# Designing a minibinder for a Leptospira SRPBCC family protein

The target is an SRPBCC family protein from Leptospira: MKFTVSIDIHKPLDFVIQTFDDPVNLKRWMKGLESFEPISGNPGQPGAKSKLTFNLNGRKMEMEETITVRNLPKEFSGTYEVGGIWNLVQNQFEALSPNLTRYTSVQEFRMKAPMKWFSLLLKPMFRKQSTQHLQSFKEFTESLES

The starting minibinder: MLREEDVEDIMERVAKRFMKKFENSDDDDGGFNSLVVFYHLLEELMEEFEEELEEYRRSRRRRRR

Predicted structure:
């Protein structure tokens, strides 16, 4: 199951990238993130693996992140795994003007039936949630002094 | 033995009910990681599907006395 979402951020590209690429910011805008623990490799570099722990309304879960591409300012990409779900996220950035940046998230999900069938039916919900996730980053980034 | 079209009907009903419940949710903070939310949604939906499937099986057994 594949989809693409994008959002426009009223900040310069270099500011958006600095905000995105700073691990200190993750807990500030990614609600529910409790820990980010390196497992192997150099943090933030291709091949690096990390364990992320989330608390969603009292329900805890762990996922494994693997960085696959670091080509900033154009792209930063990783894979995420939890509960038999594999997710590829390609984060892409483009300056539309000196103070306007487009953040595009290209996503792919892989899972087995019957979960796969449900994911196809629920694709509009997944797109909506992903857009809300990008919106949270936009709101955080735009709230900062540039 | 379950018929394929009956399973598909159950899947569609569960998915539609779940989508309506999600759309009526007023969560105004989308700051959660998308995979976290997706995993929870799919897990909950799978539980509902399994419940509906068991009720269907139970109904079939009662009709086949």
């Amino acid at each position: 199951m594949k989809f693409t979402v994008s959002i426009d951020i009223h900040k310069p590209l270099d500011f958006v990238i600095q905000t995105f690429d700073d691990p200190v910011n993750l807990k500030r805008w990614m609600k529910g993130l409790e820990s980010f623990e390196p497992i192997s490799g150099n943090p933030g570099q291709p091949g690096a693996k990390s364990k992320l722990t989330f608390n969603l309304n009292g329900r805890k879960m762990e996922m494994e992140e693997t960085i696959t591409v670091r080509n900033l300012p154009k792209e930063f990409s990783g894979t995420y795994e939890v509960g038999g779900i594999w997710n590829l996220v390609q984060n892409q950035f483009e300056a539309l003007s000196p103070n306007l940046t487009r953040y595009t998230s290209v996503q792919e999900f892989r899972m087995k039936a019957p979960m796969k069938w449900f994911s196809l039916l629920l694709k509009p919900m997944f797109r909506k949630q992903s857009t809300q996730h990008l919106q949270s980053f936009k709101e955080f980034t735009e709230s900062l002094e540039s | 033995m379950l018929r394929e079209e009956d399973v598909e009907d159950i899947m569609e009903r569960v998915a539609k009910r779940f989508m309506k419940k999600f759309e009526n949710s007023d969560d105004d903070d989308g700051g959660f990681n998308s995979l976290v939310v997706f995993y929870h949604l799919l897990e909950e939906l799978m539980e509902e599907f399994e419940e509906e499937l068991e009720e269907y099986r139970r109904s079939r057994r009662r009709r086949r006395r």

All structures and binding outcomes here are computational predictions, with no experimental measurement behind them.

## Helix 2 and its neighbors

What do L42I and E43D do to the binder's second helix? Predicted binding is essentially unchanged, so the starting design remains the baseline. L42 reaches the target's M111, M115, F118 and F126, while isoleucine keeps only M115. The shorter D43 loses the salt bridge to target R59, which therefore looks dispensable.

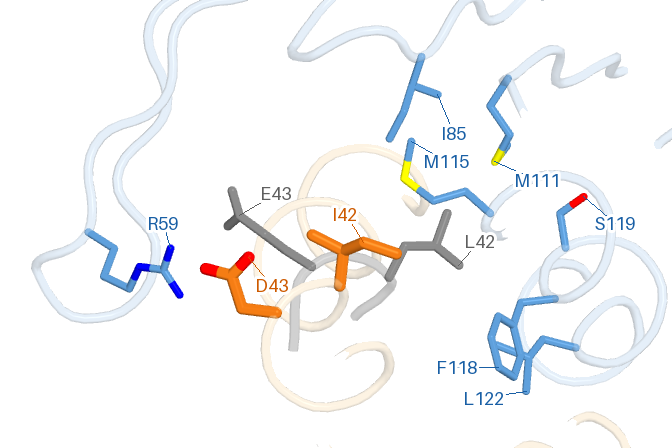
L42I and E43D near target R59, M115 and F118, with old side chains gray, new ones orange and target residues blue. Dashes in these pictures mark polar contacts in a single prediction; the text goes by what most predictions agree on, which may be fewer bonds.

How about V14A in helix 1, with L35I in helix 2? This mutant underperforms in silico. L35 sits among the target's M63, Y80, V82, I85, N87 and F109, and isoleucine, branching nearer the backbone, loses F109. Position 14 goes from no steady contact to grazing target F118, so either mutation could be responsible.

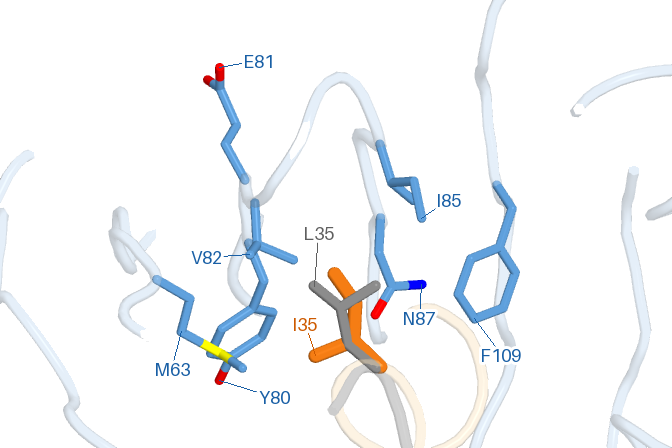
L35I among target M63, Y80, V82, I85 and F109.

Does helix 2 accept S34G and V36E? The mutant ties with the baseline in silico and is not kept. Glycine gives up serine's hydrogen bond to target S130, and E36 retains target L56 and M61 but loses F54 and M63. The contacts don't explain why this costs so little.

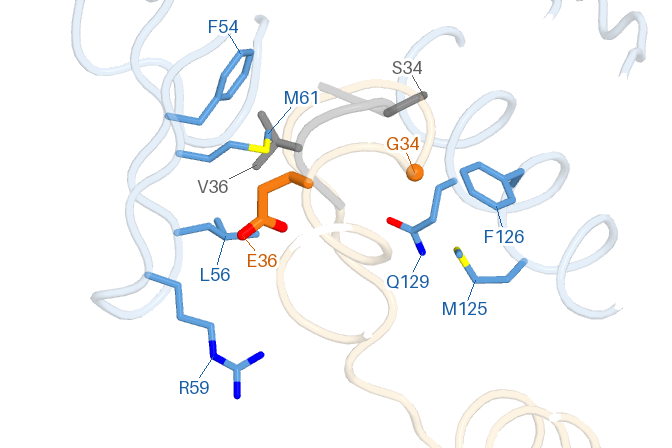
V36E and S34G with target F54, L56, M61 and Q129.

## The connecting loop and helix 2

What happens with F32L in the loop and L45Q in helix 2? The pair is predicted to bind worse, and the modelled complex is too uncertain to read contacts from. In the baseline, F32 lies against the target's K31, G32 and L56, and L45 against its F118 and L122. Losing an aromatic ring or making a greasy contact polar could each hurt.

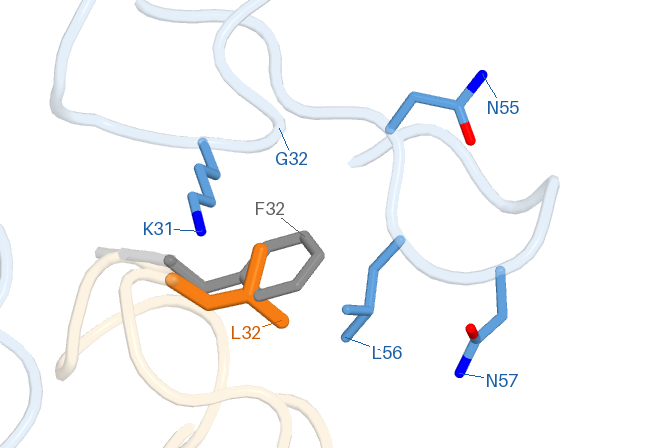
F32L beside target K31, G32 and L56.

And N33P, at the end of the loop, with H40Y in helix 2? Together they are predicted to stabilize the complex, and both enter the baseline. Position 33 keeps target F54 and trades M30 and M63 for H133. Y40 still meets target L56 and R59, adds M61, and hydrogen bonds to the K60 backbone. Proline may stiffen the entry to the helix while tyrosine covers more surface, but their contributions can't be separated.

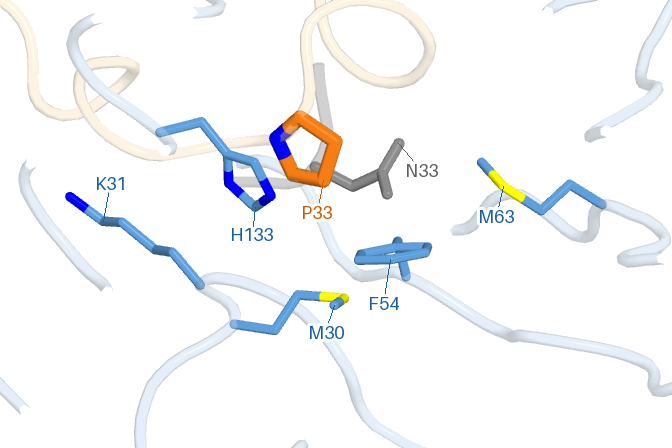
N33P near target M30, F54 and H133.

Where do G31M and M46Q lead? Predicted binding gets worse. The loop's G31 has a backbone hydrogen bond to target H133, whereas M31 rests against target K31. In helix 2, M46 touches the target's P114, M115 and F118, and glutamine holds only P114, plausibly because an amide suits this nonpolar patch poorly.

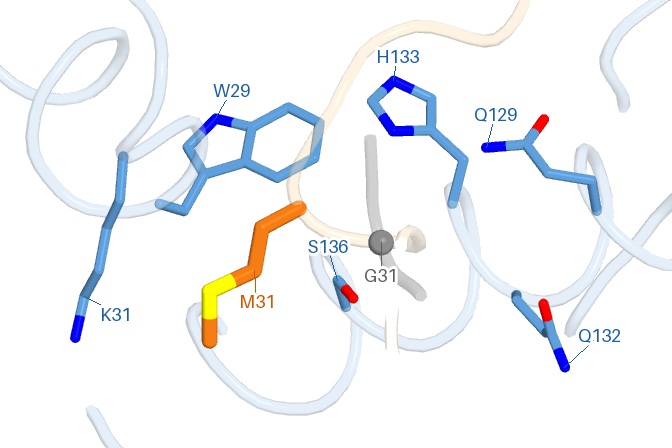
G31M near target K31 and H133.

## Where the two helices meet the target

Do valines fit on both helices, as A15V and L42V? The mutant is predicted to destabilize the complex. V15 adds target L122 to alanine's F118 and L121, while V42 loses target M111 and keeps M115. Isoleucine at 42 showed a similar loss without a penalty, so crowding at 15 is a possible cause, though valine may also be too small for 42.

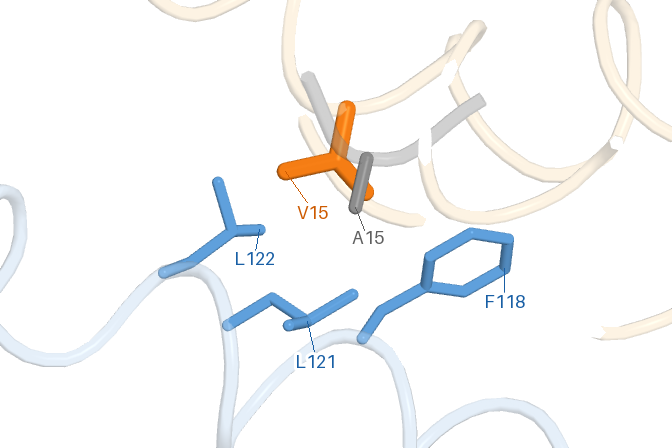
A15V facing target F118, L121 and L122.

What comes of S34T and F38M, a turn apart in helix 2? This mutant outperforms the baseline in silico and replaces it. T34 preserves hydrogen bonding to target S130 and adds contact with F109. Position 38 keeps target F126 but shifts from M125 and Q129 to I85 and F109. An extra methyl and a flexible methionine may together fill this hydrophobic area more snugly.

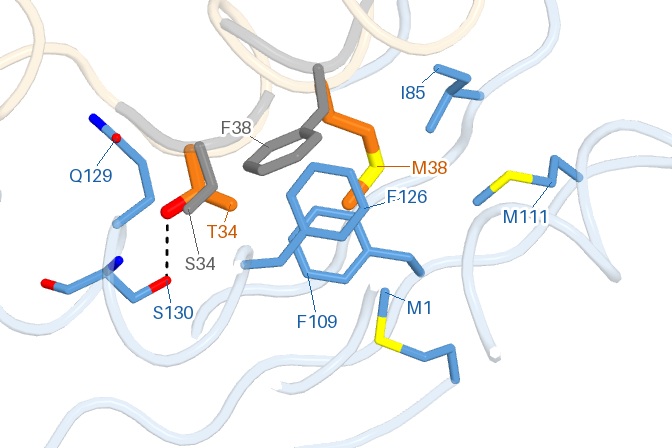
S34T and F38M with target I85, F109, F126 and S130.

Is there room for M11F in helix 1 and T34H in helix 2? The mutant is predicted to bind far worse. F11 touches the same target residues as methionine, W117 and F118. H34 swaps threonine's hydrogen bonds with target S130 for bonds to N87 and Q107. Since glycine was tolerated at 34, the ring's bulk seems a likelier problem than the lost bonds, although F11 may contribute.

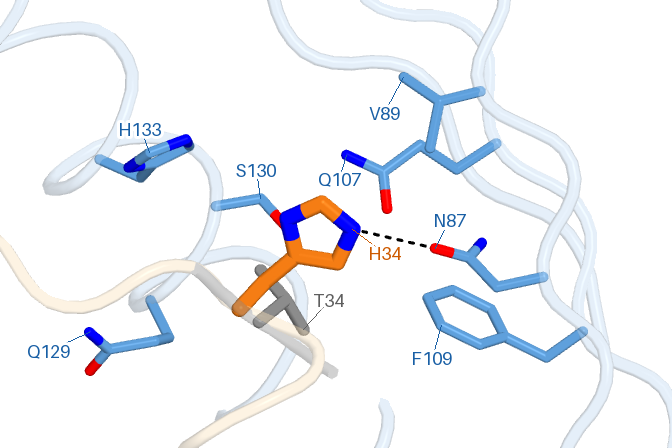
T34H among target N87, Q107, F109 and S130.

How do the polar mutations A15S and L45N fare, one on each helix? They underperform in silico. S15 keeps target L121 but loses F118, and N45 stays against target F118 and L122, as leucine did. The likely cost is holding polar groups against a surface that offers them little hydrogen bonding.

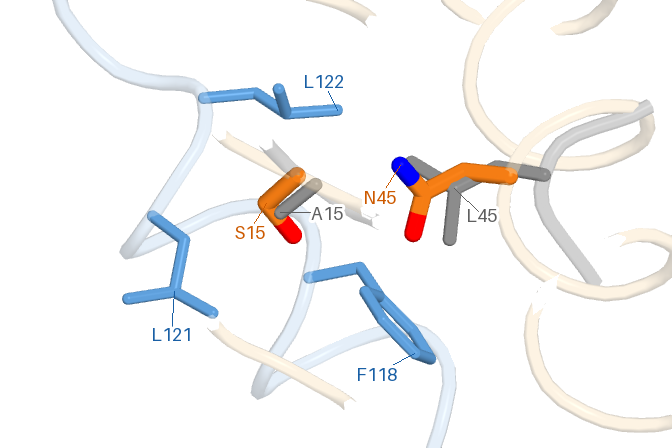
A15S and L45N against target F118, L121 and L122.

## The loop and the middle of helix 2

What follows from G31Y in the loop and Y39M in helix 2? Predicted binding holds level, and the baseline stays. Y31 exchanges glycine's backbone bond to target H133 for contact with K31 and S136. M39 covers the same target residues as tyrosine: M61, V82, G83 and I85. Position 31 evidently can take bulk, which points toward M46Q in the earlier G31M mutant.

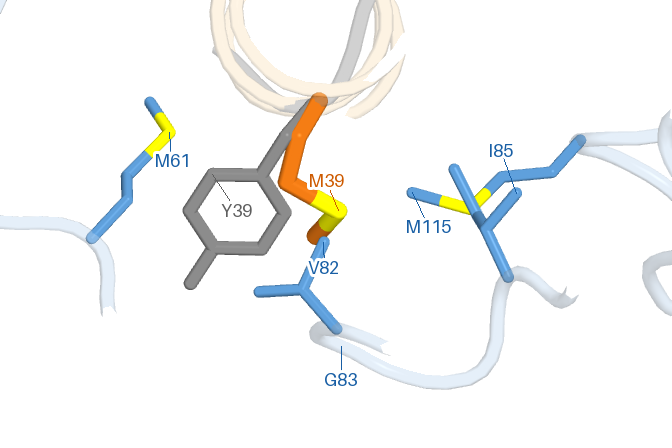
Y39M beside target M61, V82, G83 and I85.

Can helix 2 take Y39P and M46V? The complex is predicted to be about as stable, and neither is carried forward. P39 keeps only target M61 and I85, a surprisingly harmless change given proline's tendency to disrupt helices. V46 retains target P114, M115 and F118, suggesting that a nonpolar side chain matters more there than a long one.

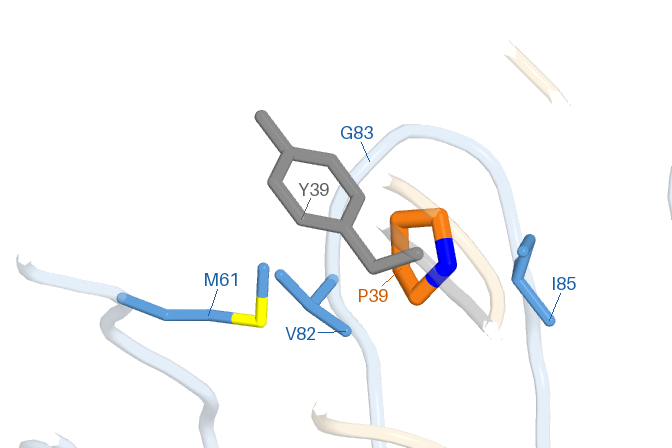
Y39P with target M61, V82, G83 and I85.

## Helix 1 and the loop

What about F18M in helix 1 and D29Y in the loop? The mutant is predicted to bind better and becomes the baseline. F18 had no steady partner, but methionine reaches target M125. Y29 keeps aspartate's backbone hydrogen bond to target Q129 and adds contact with L56, while the binder's D27 gains a bond to target N57. Either new hydrophobic contact could account for the gain.

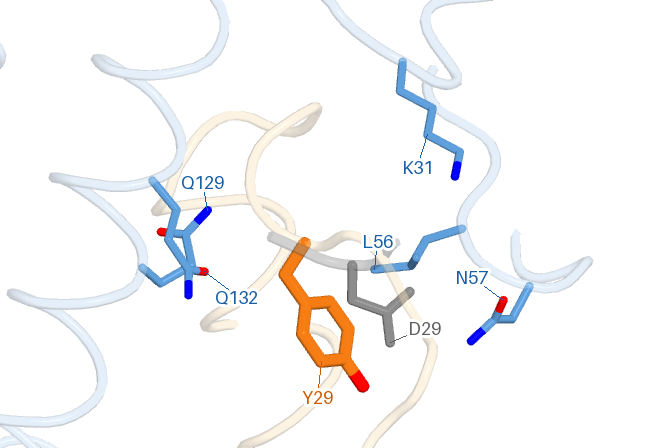
D29Y near target L56, N57 and Q129.

How does the loop respond to Y29S and P33E? The mutant underperforms by a wide margin in silico. S29 keeps the backbone bond to target Q129 but lets go of L56. E33 retains target H133 and loses proline's contacts with M30 and F54. The loop probably suffers from shedding nonpolar contacts and rigidity at once.

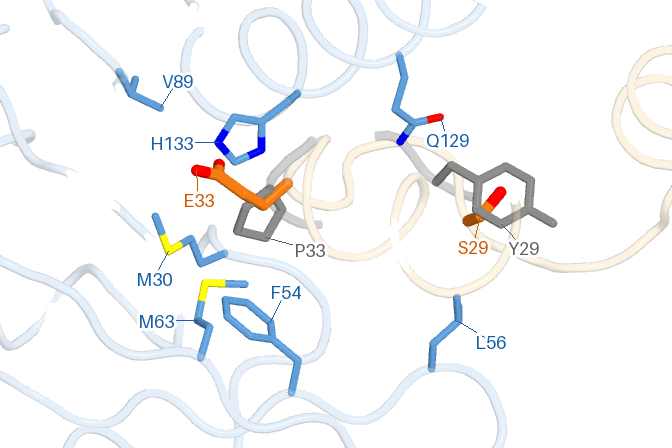
P33E and Y29S with target M30, F54, L56 and H133.

What if the loop carries G30P and F32T? These are predicted to destabilize the complex severely. P30 keeps glycine's backbone bonds to target H133 and S136. T32 hydrogen bonds to the target's K31 backbone but loses the ring's packing against K31, G32, N55 and L56. As with F32L, the missing ring is a plausible cause, though proline could also strain the loop.

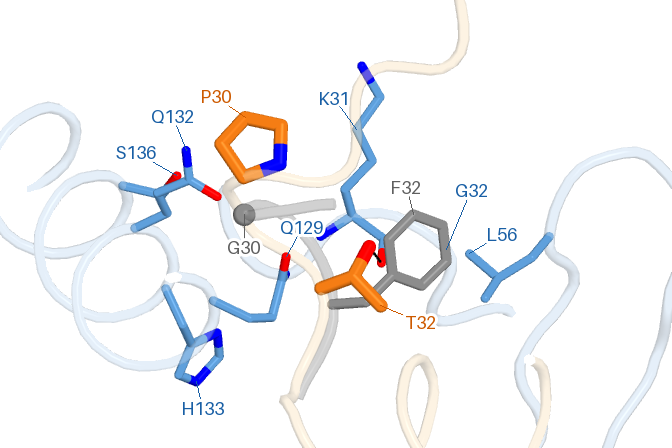
F32T and G30P near target K31, G32, L56 and H133.

What effect do K16A and F22H have in helix 1? The pair is predicted to bind worse. Position 16 has no steady target contact either way. F22 lies against the target's M125, K128 and Q129, all of which the more polar histidine loses, making it the likelier cause.

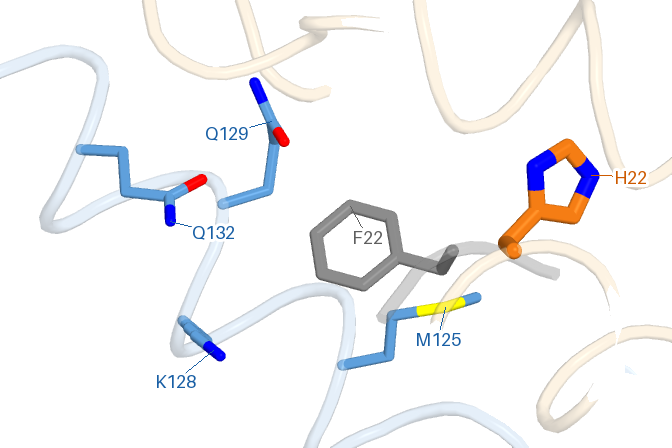
F22H beside target M125, K128 and Q129.

## The whole interface

The best design carries F18M, D29Y, N33P, S34T, F38M and H40Y. It is predicted to bind far better than the starting design, with a confidently modelled interface.

Its sequence: MLREEDVEDIMERVAKRMMKKFENSDDDYGGFPTLVVMYYLLEELMEEFEEELEEYRRSRRRRRR

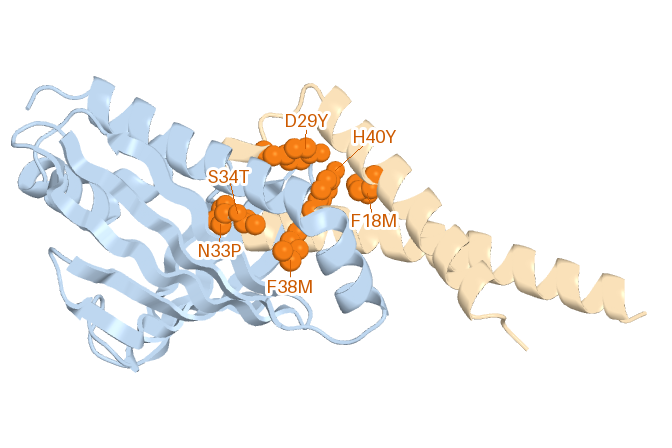
The final complex, with the target pale blue, the binder pale orange and side chains that differ from the start as orange spheres.

Because the mutations came in pairs, single-position lessons are inferences. The predictions favor a largely nonpolar binder face against the target's stretch from P114 to F126: alanine at 15, methionine at 18, phenylalanine at 22, leucine at 45 and a hydrophobic residue at 46. In the loop, they favor Y29 and F32 around target L56, and P33 against target F54. Early in helix 2, they favor a small T34 bonded to target S130, L35 and M38 reaching target I85 and F109, and Y40 over target R59 and M61.

Binder positions 31, 36, 39 and 43 look more forgiving. The predictions argue against bulk at 34, branching near the backbone at 15 or 35, removing the ring at 32, and polar replacements at 15, 22, 45 or 46.